Student: The target is a bacterial polymerase beta nucleotidyltransferase domain-containing protein: MISKKQALIRLQGFKETNGSKYGIVSLGVFGSLARNQASENSDVDVVVETLNVDAFQMVHLKDELKNLLNTEIDIVRKRPTMNPFLKKRIEQDAVYV

The starting binder is an antibody Fv: VH: EVQLLESGPELVRLGASVKVSCKASGYTFTDYSMYWVKQSHGKSLEWIGYIYPKTGVDSYNQKFKGKATLTVDKSSSTAFMHLNSLTSEDSAVYYCARYDSDVVTDTVKGYWGQGTSVTVSS VL: DIVMTQAAPSVPVTPGESVSISCRSSKSLVDRGGVIHLYWFLQRPGQSPQLLIYRASNRASGVPDRFSGSGSGTAFTLRISKVEAEDVGVYYCMQLLELPVTFGGGTKLDVK

The predicted pose of the binder on its target:
């Protein structure tokens, strides 16, 4: 399992080099990795705010982040209508690059 | 109104190439991906791949890598699909399509071209 | 690749009756945010496909109330109440959780 510190370093580099490609405004981790509670088989929970509302862009971004972090990725796009429990957890836990 | 107007039917020879166009209107062409779908006669739909016109980012179904190439011309708001080395298995109707997902309302709209029939003759 | 399966290739129906069309996926289509990446399309004879239902249960713009979608995880249902003659065609489910996008094999609604 990639460490929280290493995940944030790689995400920062990705945002710098590929951010415009996907319209990324903000990018971060949340969930068990952000809380330093990830197990060896945990997915990495990623939150993104993007100007590109396109579904294929989001699925493709997920695939790129999987390769970047060499692990399974759950990606969530911030949006006004998102699940309120998830929104609260992101607000509490997320660490942005 | 959003419209996707595909090019007309193609009758092409084995081993040749064909280029299908999809002219978009009624929206900002560069803001939304265009994806392509193959429908062989009497068969289901197969996703070929997509291209995001703003950045040129694309992804292909592995089945169509080497067969199909997706491009866009931003100045004419037109997406293109190039099929090479045509065989009888490539005879099908080809659709361009896009989704619209509204950030505020979280709604989805789907738009499809009318389809382009490609017939590969022996 | 996520395999989408529509077990019934056709369903006969009489106008005014209700019908359900099933779709199964080889993998859960629910993402971390609880969004269900399952879509339904109708292809009427001689026409291109038309989006009916997005995210398992939401009707697309202009789609009549008689169409409803349900299900989660790996099992999904499209229900058509009070079938009309214009509902004839082939119904496809589709997933957009992962690339490549995959479709079910289709279920033809044969309106008598």
């Amino acid at each position: 399992m990639i460490s929280k510190k290493q995940a944030l370093i790689r995400l920062q580099g990705f945002k710098e080099t590929n951010g415009s490609k996907y319209g990324i405004v903000s990018l971060g981790v949340f969930g068990s990795l952000a809380r330093n509670q990830a197990s060896e088989n945990s997915d990495v929970d990623v939150v993104v705010e993007t100007l590109n509302v396109d579904a294929f862009q989001m699925v493709h971004l997920k695939d790129e982040l999987k390769n970047l972090l060499n692990t399974e990725i759950d990606i969530v796009r911030k949006r006004p209508t998102m699940n309120p429990f998830l929104k609260k957890r992101i607000e509490q836990d997320a660490v942005y690059v | 109104e959003v419209q996707l107007l595909e090019s007309g039917p193609e009758l092409v020879r084995l081993g040749a190439s064909v280029k299908v166009s999809c002219k978009a209107s009624g929206y900002t062409f560069t803001d939304y991906s265009m994806y392509w779908v193959k429908q062989s006669h009497g068969k289901s739909l197969e996703w070929i791949g997509y291209i995001y016109p703003k950045t040129g980012v694309d992804s292909y179904n592995q089945k169509f890598k080497g067969k199909a190439t997706l491009t866009v011309d931003k100045s004419s708001s037109t997406a293109f699909m190039h099929l090479n080395s045509l065989t009888s298995e490539d005879s099908a109707v080809y659709y361009c399509a896009r989704y619209d997902s509204d950030v505020v309302t979280d709604t989805v709209k789907g738009y499809w071209g009318q389809g382009t029939s490609v017939t590969v003759s022996s | 690749d996520i395999v989408m399966t529509q077990a019934a290739p056709s369903v006969p129906v009489t106008p005014g009756e209700s019908v359900s069309i099933s779709c199964r996926s080889s993998k859960s289509l629910v993402d971390r945010g609880g969004v269900i990446h399952l879509y339904w399309f109708l292809q009427r004879p001689g026409q291109s496909p038309q989006l009916l239902i997005y995210r398992a249960s939401n009707r697309a713009s202009g789609v009549p109330d008689r169409f409803s979608g349900s299900g989660s995880g790996t099992a999904f249902t499209l229900r058509i109440s009070k079938v009309e003659a214009e509902d004839v065609g082939v119904y496809y489910c589709m997933q957009l959780l992962e690339l490549p996008v995959t479709f079910g094999g289709g279920t033809k609604l044969d309106v008598k």

Where do they meet?

Tutor: All structures and binding outcomes here are computed predictions, not measurements. Numbering runs sequentially along each chain, not by an antibody scheme, and I call binder residues heavy or light.

The site centers on a target helix bearing Phe56, Gln57, Val59 and His60. Heavy Tyr35, Trp47 and Tyr50 and light Leu96 and Val101 surround target Phe56. Heavy Ser33 hydrogen-bonds to target Asp54 just before the helix, while light Arg32 lies against the target's strands.

Student: What does heavy S33N+D58L do?

Tutor: Predicted stability is about the same, so the starting design stays. In CDR-H1, heavy Asn33 still hydrogen-bonds to target Asp54 but lacks the additional backbone bond that serine makes. In CDR-H2, heavy Leu58 gives up only a marginal contact with target His60.

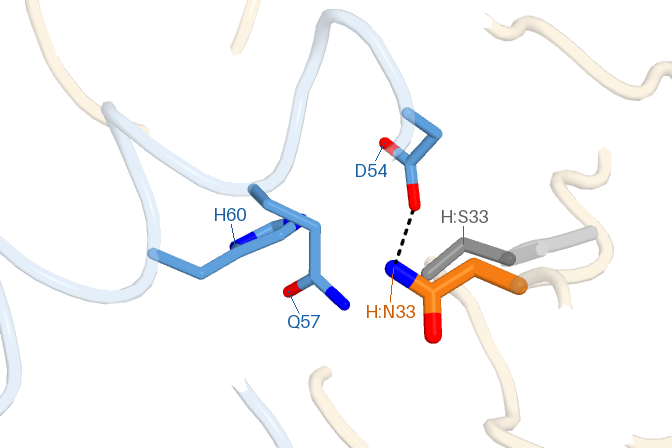
Heavy S33N near target Asp54, Gln57 and His60, with the old binder laid onto the new pose, the old side chain gray, the new one orange and target residues blue. In every panel, a dashed line is a polar contact in that particular model; some don't hold up in repeat predictions, and the text doesn't count them.

Student: And heavy Y32H+Y52E?

Tutor: The predicted effect is neutral, and neither is kept. Heavy position 52 in CDR-H2 trades packing against target Gln57 for a salt bridge with target Lys21. Heavy His32 no longer grazes target Asp54, and heavy Ser33 loses its backbone bond there. Gains and losses may cancel.

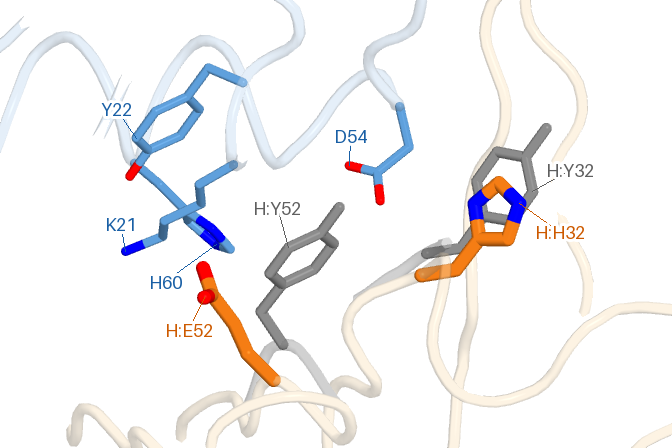
Heavy Y32H+Y52E with target Lys21 and Asp54, the old binder laid onto the new pose.

Student: What about heavy T55N?

Tutor: It is predicted to stabilize the complex, giving a new best design so far. Threonine at this CDR-H2 position only brushes target Lys21, whereas asparagine hydrogen-bonds to its backbone, probably because the amide reaches farther than the hydroxyl. Heavy Tyr52 also gains packing against target Asp54.

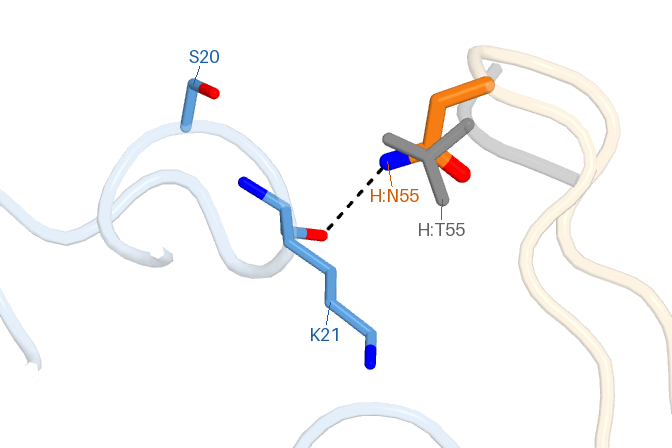
Heavy T55N beside target Ser20 and Lys21.

Student: How does light L97Y+L99F fare?

Tutor: The predicted effect is positive, and both CDR-L3 mutations carry forward. Light Leu97 hardly reaches the target, but tyrosine makes a backbone hydrogen bond to target Lys62 and a hydrogen bond to target Asp74. Light Phe99 keeps leucine's contacts with target Val59 and His60 and adds Phe56, which light Val101 releases. The ring may cover this helix face better, though neither mutation is tried alone.

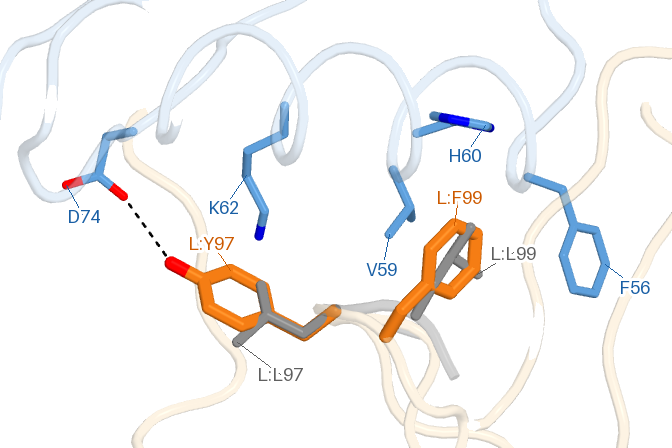
Light L97Y+L99F with target Phe56, Val59, His60, Lys62 and Asp74.

Student: What comes of heavy Y32H+D58T+Y99L+K109R?

Tutor: This mutant is predicted to stabilize the complex, and all four mutations stay. In CDR-H3, heavy Leu99 retains tyrosine's packing against target Phe56 but not Ala55. Heavy positions 32 and 58 remain marginal, and 109 has no steady target contact before or after. The contacts don't explain the gain.

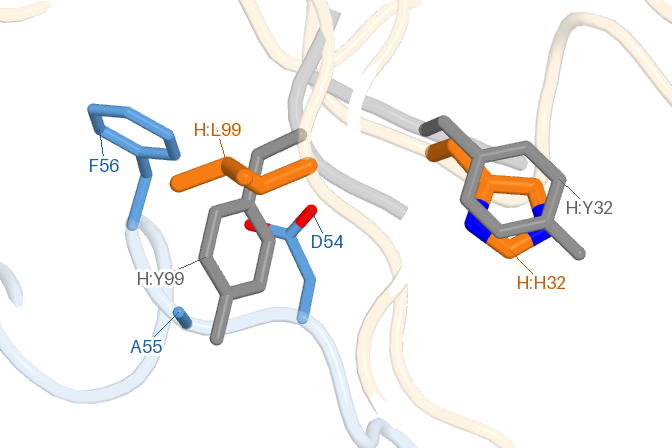
Heavy Y32H+Y99L near target Asp54, Ala55 and Phe56.

Student: And heavy S33H+Y50M with light R32N+E98F?

Tutor: The predicted effect is strongly negative, so the set is dropped. In CDR-L1, light Arg32 forms a salt bridge with target Asp45 and lies against Phe30, Asp74 and Val76; asparagine keeps only the Asp74 contact. Light Phe98 gives up glutamate's salt bridge with target Lys66. Heavy Met50 lacks tyrosine's hydrogen bonds to target Gln57 and His60, and heavy His33 loses the backbone bond to target Asp54. Any of these polar losses could contribute.

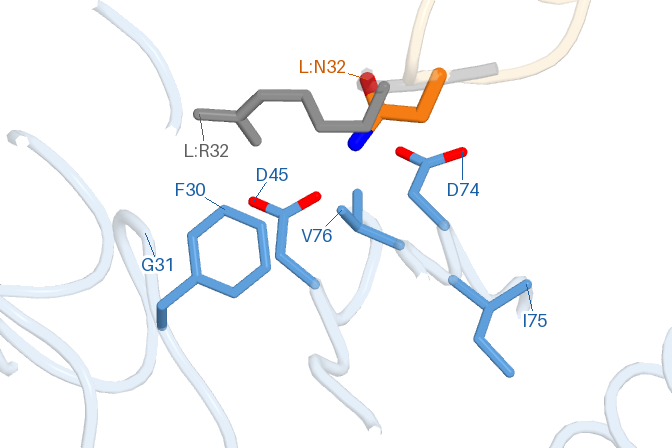
Light R32N among target Phe30, Asp45, Asp74 and Val76.

Student: What about heavy Y35H+S101N with light R32S+Y97N?

Tutor: It is predicted to destabilize the complex greatly and is set aside. Light Ser32 hydrogen-bonds to target Asp74 but loses arginine's salt bridge and broad packing. Heavy His35 still meets target Phe56, heavy Asn101 still grazes target Val53, and light Asn97 keeps the backbone bond to target Lys62. Smaller side chains may cover less surface, but no single cause is isolated.

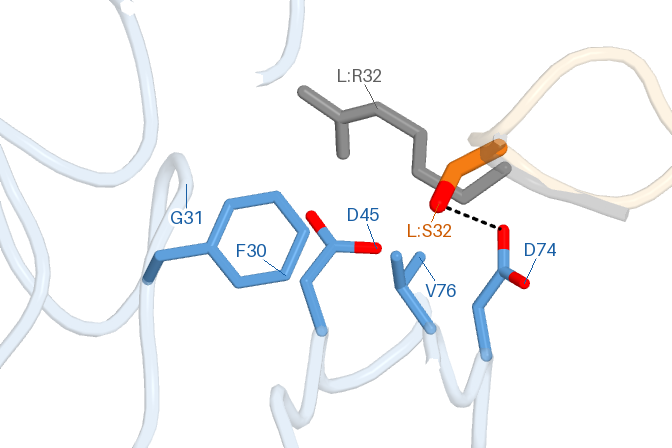
Light R32S with target Phe30, Asp45 and Asp74.

Student: How about heavy T58D with light R32Y+L96Y+Y97Q?

Tutor: A large destabilization is predicted, and nothing is kept. Light Tyr32 still covers target Phe30 and Asp74 and bonds to Arg89, but cannot form the salt bridge with target Asp45. Light Gln97 loses the backbone bond to target Lys62. Light Tyr96 touches target Phe56 and Val59 as leucine does, and heavy Asp58 loses only a faint contact. Heavy Ser33 and Tyr50 also shed hydrogen bonding, suggesting that the disturbance spreads across the interface.

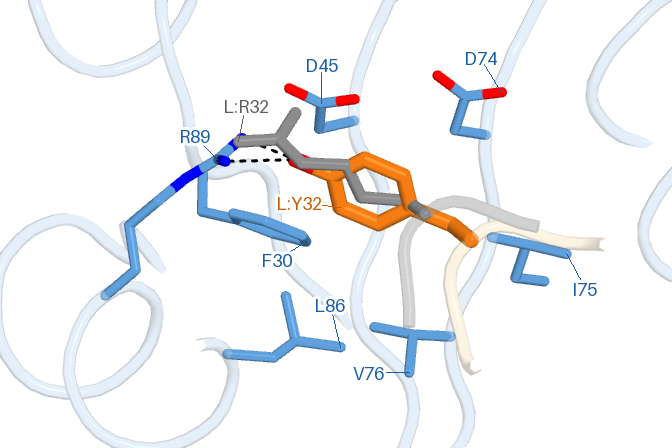
Light R32Y with target Phe30, Asp45, Asp74 and Arg89.

Student: What does heavy H32R+S33I+V103L with light F99P do?

Tutor: Its predicted effect is strongly negative, so the best design so far stands. The mutant cannot be placed reliably, leaving its contacts unknown. Beforehand, heavy His32 grazes target Asp54, heavy Ser33 bonds to it, heavy Val103 meets target Val53, and light Phe99 covers the helix. Losing the serine hydroxyl or the phenylalanine ring is plausibly costly.

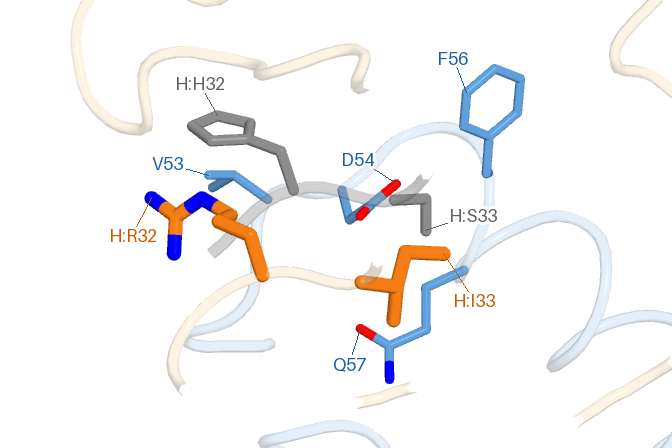
Heavy H32R+S33I near target Val53, Asp54, Phe56 and Gln57.

Student: And heavy S33N alone?

Tutor: It is predicted to destabilize the complex sharply and is not kept. Asparagine still bonds to target Asp54 but loses serine's backbone bond and its packing against target Phe56. Heavy Tyr50 lets go of target Phe56 and Gln57, while heavy Tyr35 and Leu99 gain hydrogen bonds. The same mutation is about neutral alongside heavy D58L in the starting design, so context seems to matter: this interface may have less room for a larger residue.

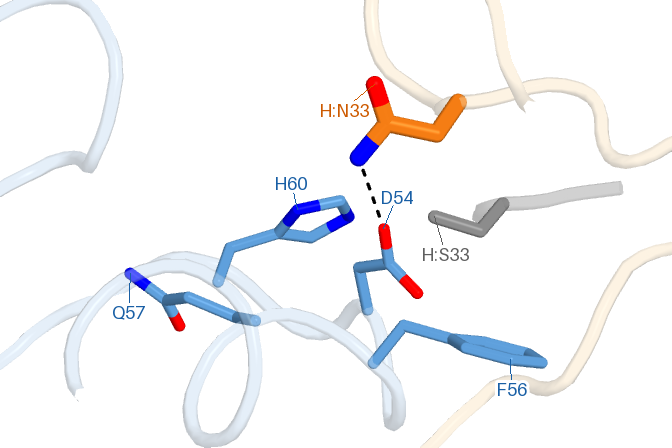
Heavy S33N with target Asp54, Phe56, Gln57 and His60.

Student: What about heavy S101Y+D102S+T105D with light R32V?

Tutor: The predicted effect is positive, making this the best design so far. In CDR-H3, heavy Tyr101 rests against target Ala55, whereas serine only skims target Val53. Heavy positions 102 and 105 make no steady contact either way. Light Val32 loses the salt bridge but stays against target Phe30 and Asp74, adding a backbone bond to the latter. Heavy Tyr52 and Lys54 also gain contacts with target Asn52. Arginine is therefore dispensable here, though no one mutation can take the credit.

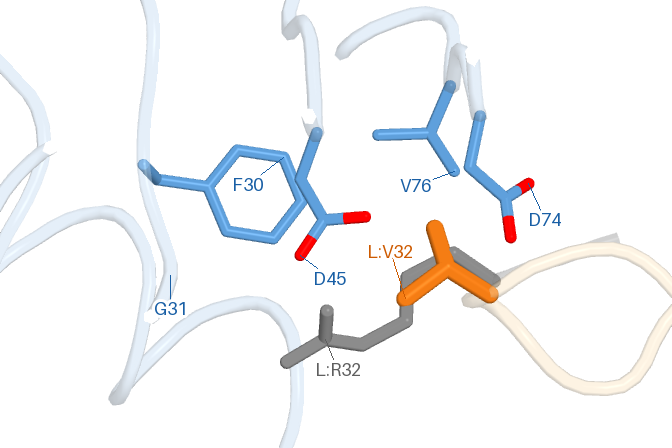
Light R32V with target Phe30, Asp45 and Asp74.

Student: How does heavy S33I+V103I with light L96R+Y97L fare?

Tutor: A strongly negative effect is predicted, and it is discarded. There is no trustworthy pose from which to read new contacts. The original residues engage target Asp54, Val53, Phe56, Val59 and Lys62. Heavy Ile33 removes a hydroxyl, and light Arg96 would put a charge against hydrophobic target Phe56 and Val59; either might be responsible.

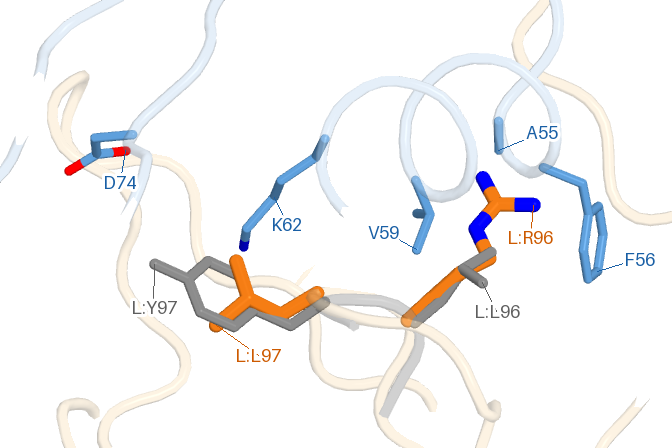
Light L96R+Y97L laid onto the earlier design's pose, near target Phe56, Val59 and Lys62.

Student: And heavy Y50I with light F99P?

Tutor: The pair is predicted to destabilize the complex severely, so neither stays. Heavy Ile50 still touches target Phe56 and His60 but lacks the hydrogen bonds to Gln57 and His60. Light Pro99 keeps target Val59 and picks up Asp63, while losing Phe56 and His60. Removing both rings probably leaves the helix poorly enclosed.

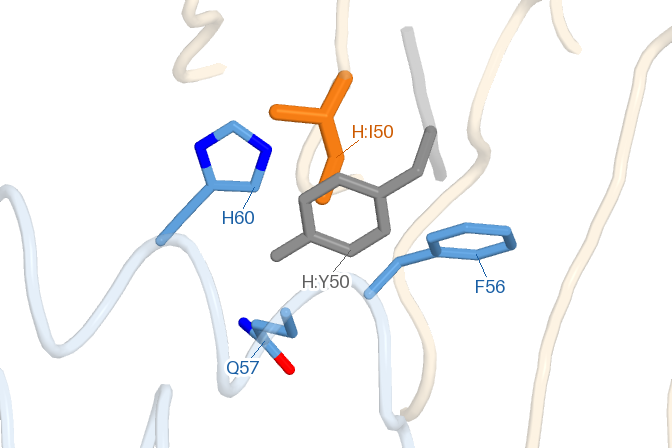
Heavy Y50I beside target Phe56, Gln57 and His60.

Student: What comes of heavy Y35M+Y50F+T58V+D106N?

Tutor: The predicted effect is large and negative, and none carries forward. Heavy Phe50 preserves the packing but, without a hydroxyl, loses the bonds to target Gln57 and His60. In CDR-H3, heavy Asn106 loses aspartate's salt bridge with target Arg79 and its bond to Thr81. Heavy Met35 still meets target Phe56, and heavy Val58 stays marginal. The polar losses seem the likeliest cause.

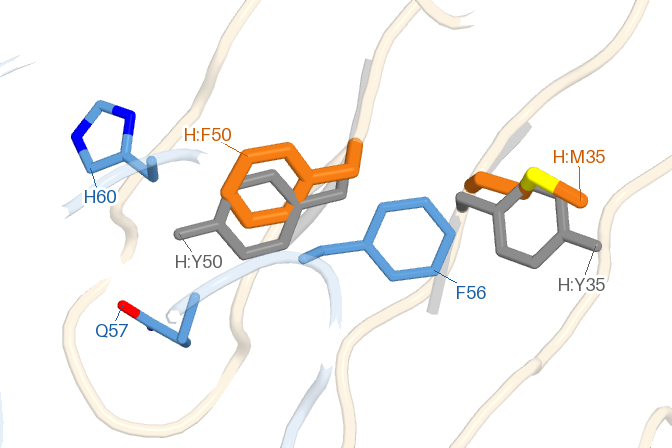
Heavy Y35M+Y50F with target Phe56, Gln57 and His60.

Student: What about heavy T58I?

Tutor: Predicted stability hardly changes, so threonine stays. Both side chains only graze target His60, which may be why swapping a polar group for a hydrophobic one matters little.

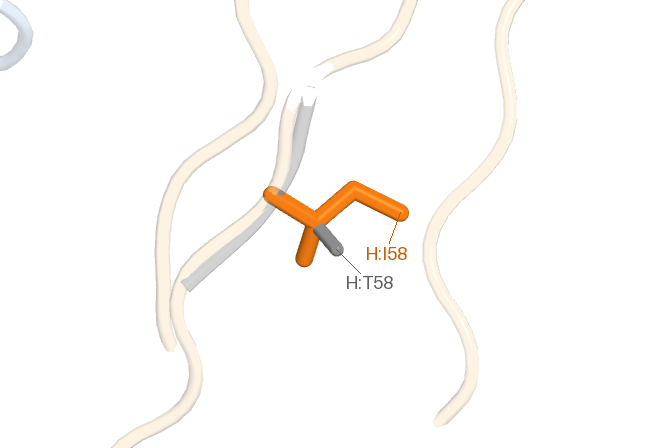
Heavy T58I, with no target residue close enough to be drawn.

Student: And heavy S33L with light G33L?

Tutor: It is predicted to destabilize the complex greatly and is not kept. No reliable pose emerges. Leucine cannot reproduce heavy Ser33's side-chain bond to target Asp54, and replacing light Gly33 in CDR-L1 might crowd nearby target Val76, Asn83 and Leu86. Both explanations are conjecture.

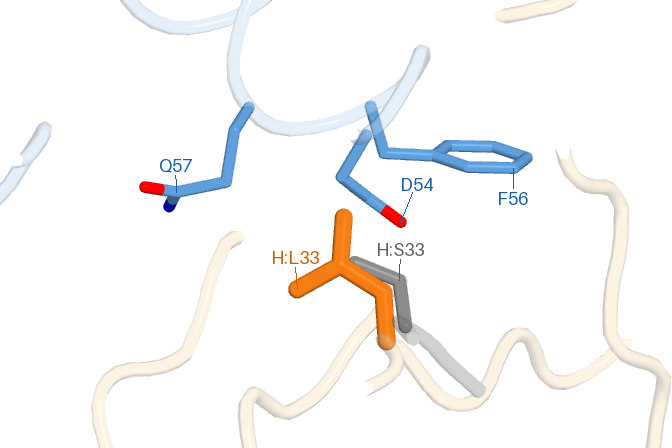
Heavy S33L laid onto the earlier design's pose, near target Asp54, Phe56 and Gln57.

Student: Which design is best overall?

Tutor: It carries heavy Y32H+T55N+D58T+Y99L+S101Y+D102S+T105D+K109R and light R32V+L97Y+L99F. Its interface is confidently modelled, and the complex is predicted to be far more stable than at the start. Its sequence is: VH: EVQLLESGPELVRLGASVKVSCKASGYTFTDHSMYWVKQSHGKSLEWIGYIYPKNGVTSYNQKFKGKATLTVDKSSSTAFMHLNSLTSEDSAVYYCARLDYSVVDDTVRGYWGQGTSVTVSS VL: DIVMTQAAPSVPVTPGESVSISCRSSKSLVDVGGVIHLYWFLQRPGQSPQLLIYRASNRASGVPDRFSGSGSGTAFTLRISKVEAEDVGVYYCMQLYEFPVTFGGGTKLDVK

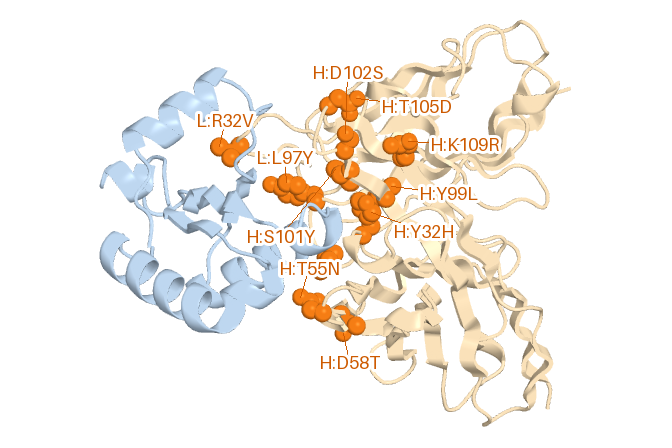
The whole final complex, with the target pale blue, the binder pale orange and side chains that differ from the start as orange spheres.

Student: So what does this target want from a binder?

Tutor: The predictions favor an aromatic and aliphatic enclosure for target Phe56, Val59 and His60, built from heavy Tyr35, Trp47, Tyr50 and Leu99 and light Leu96 and Phe99. Around it they favor well-placed polar groups: small heavy Ser33 for target Asp54, heavy Tyr50's hydroxyl for target Gln57 and His60, heavy Asn55's amide for the backbone of target Lys21, and acidic heavy Asp106 for target Arg79. Heavy Tyr101 and light Val32 and Tyr97 extend the packing, while heavy position 58 tolerates isoleucine as well as threonine.

They argue against enlarging heavy Ser33 in this interface. Less certainly, since these mutations only come in groups, they disfavor replacing heavy Tyr50, neutralizing heavy Asp106, adding charge or bulk at light position 96, and putting proline at light position 99.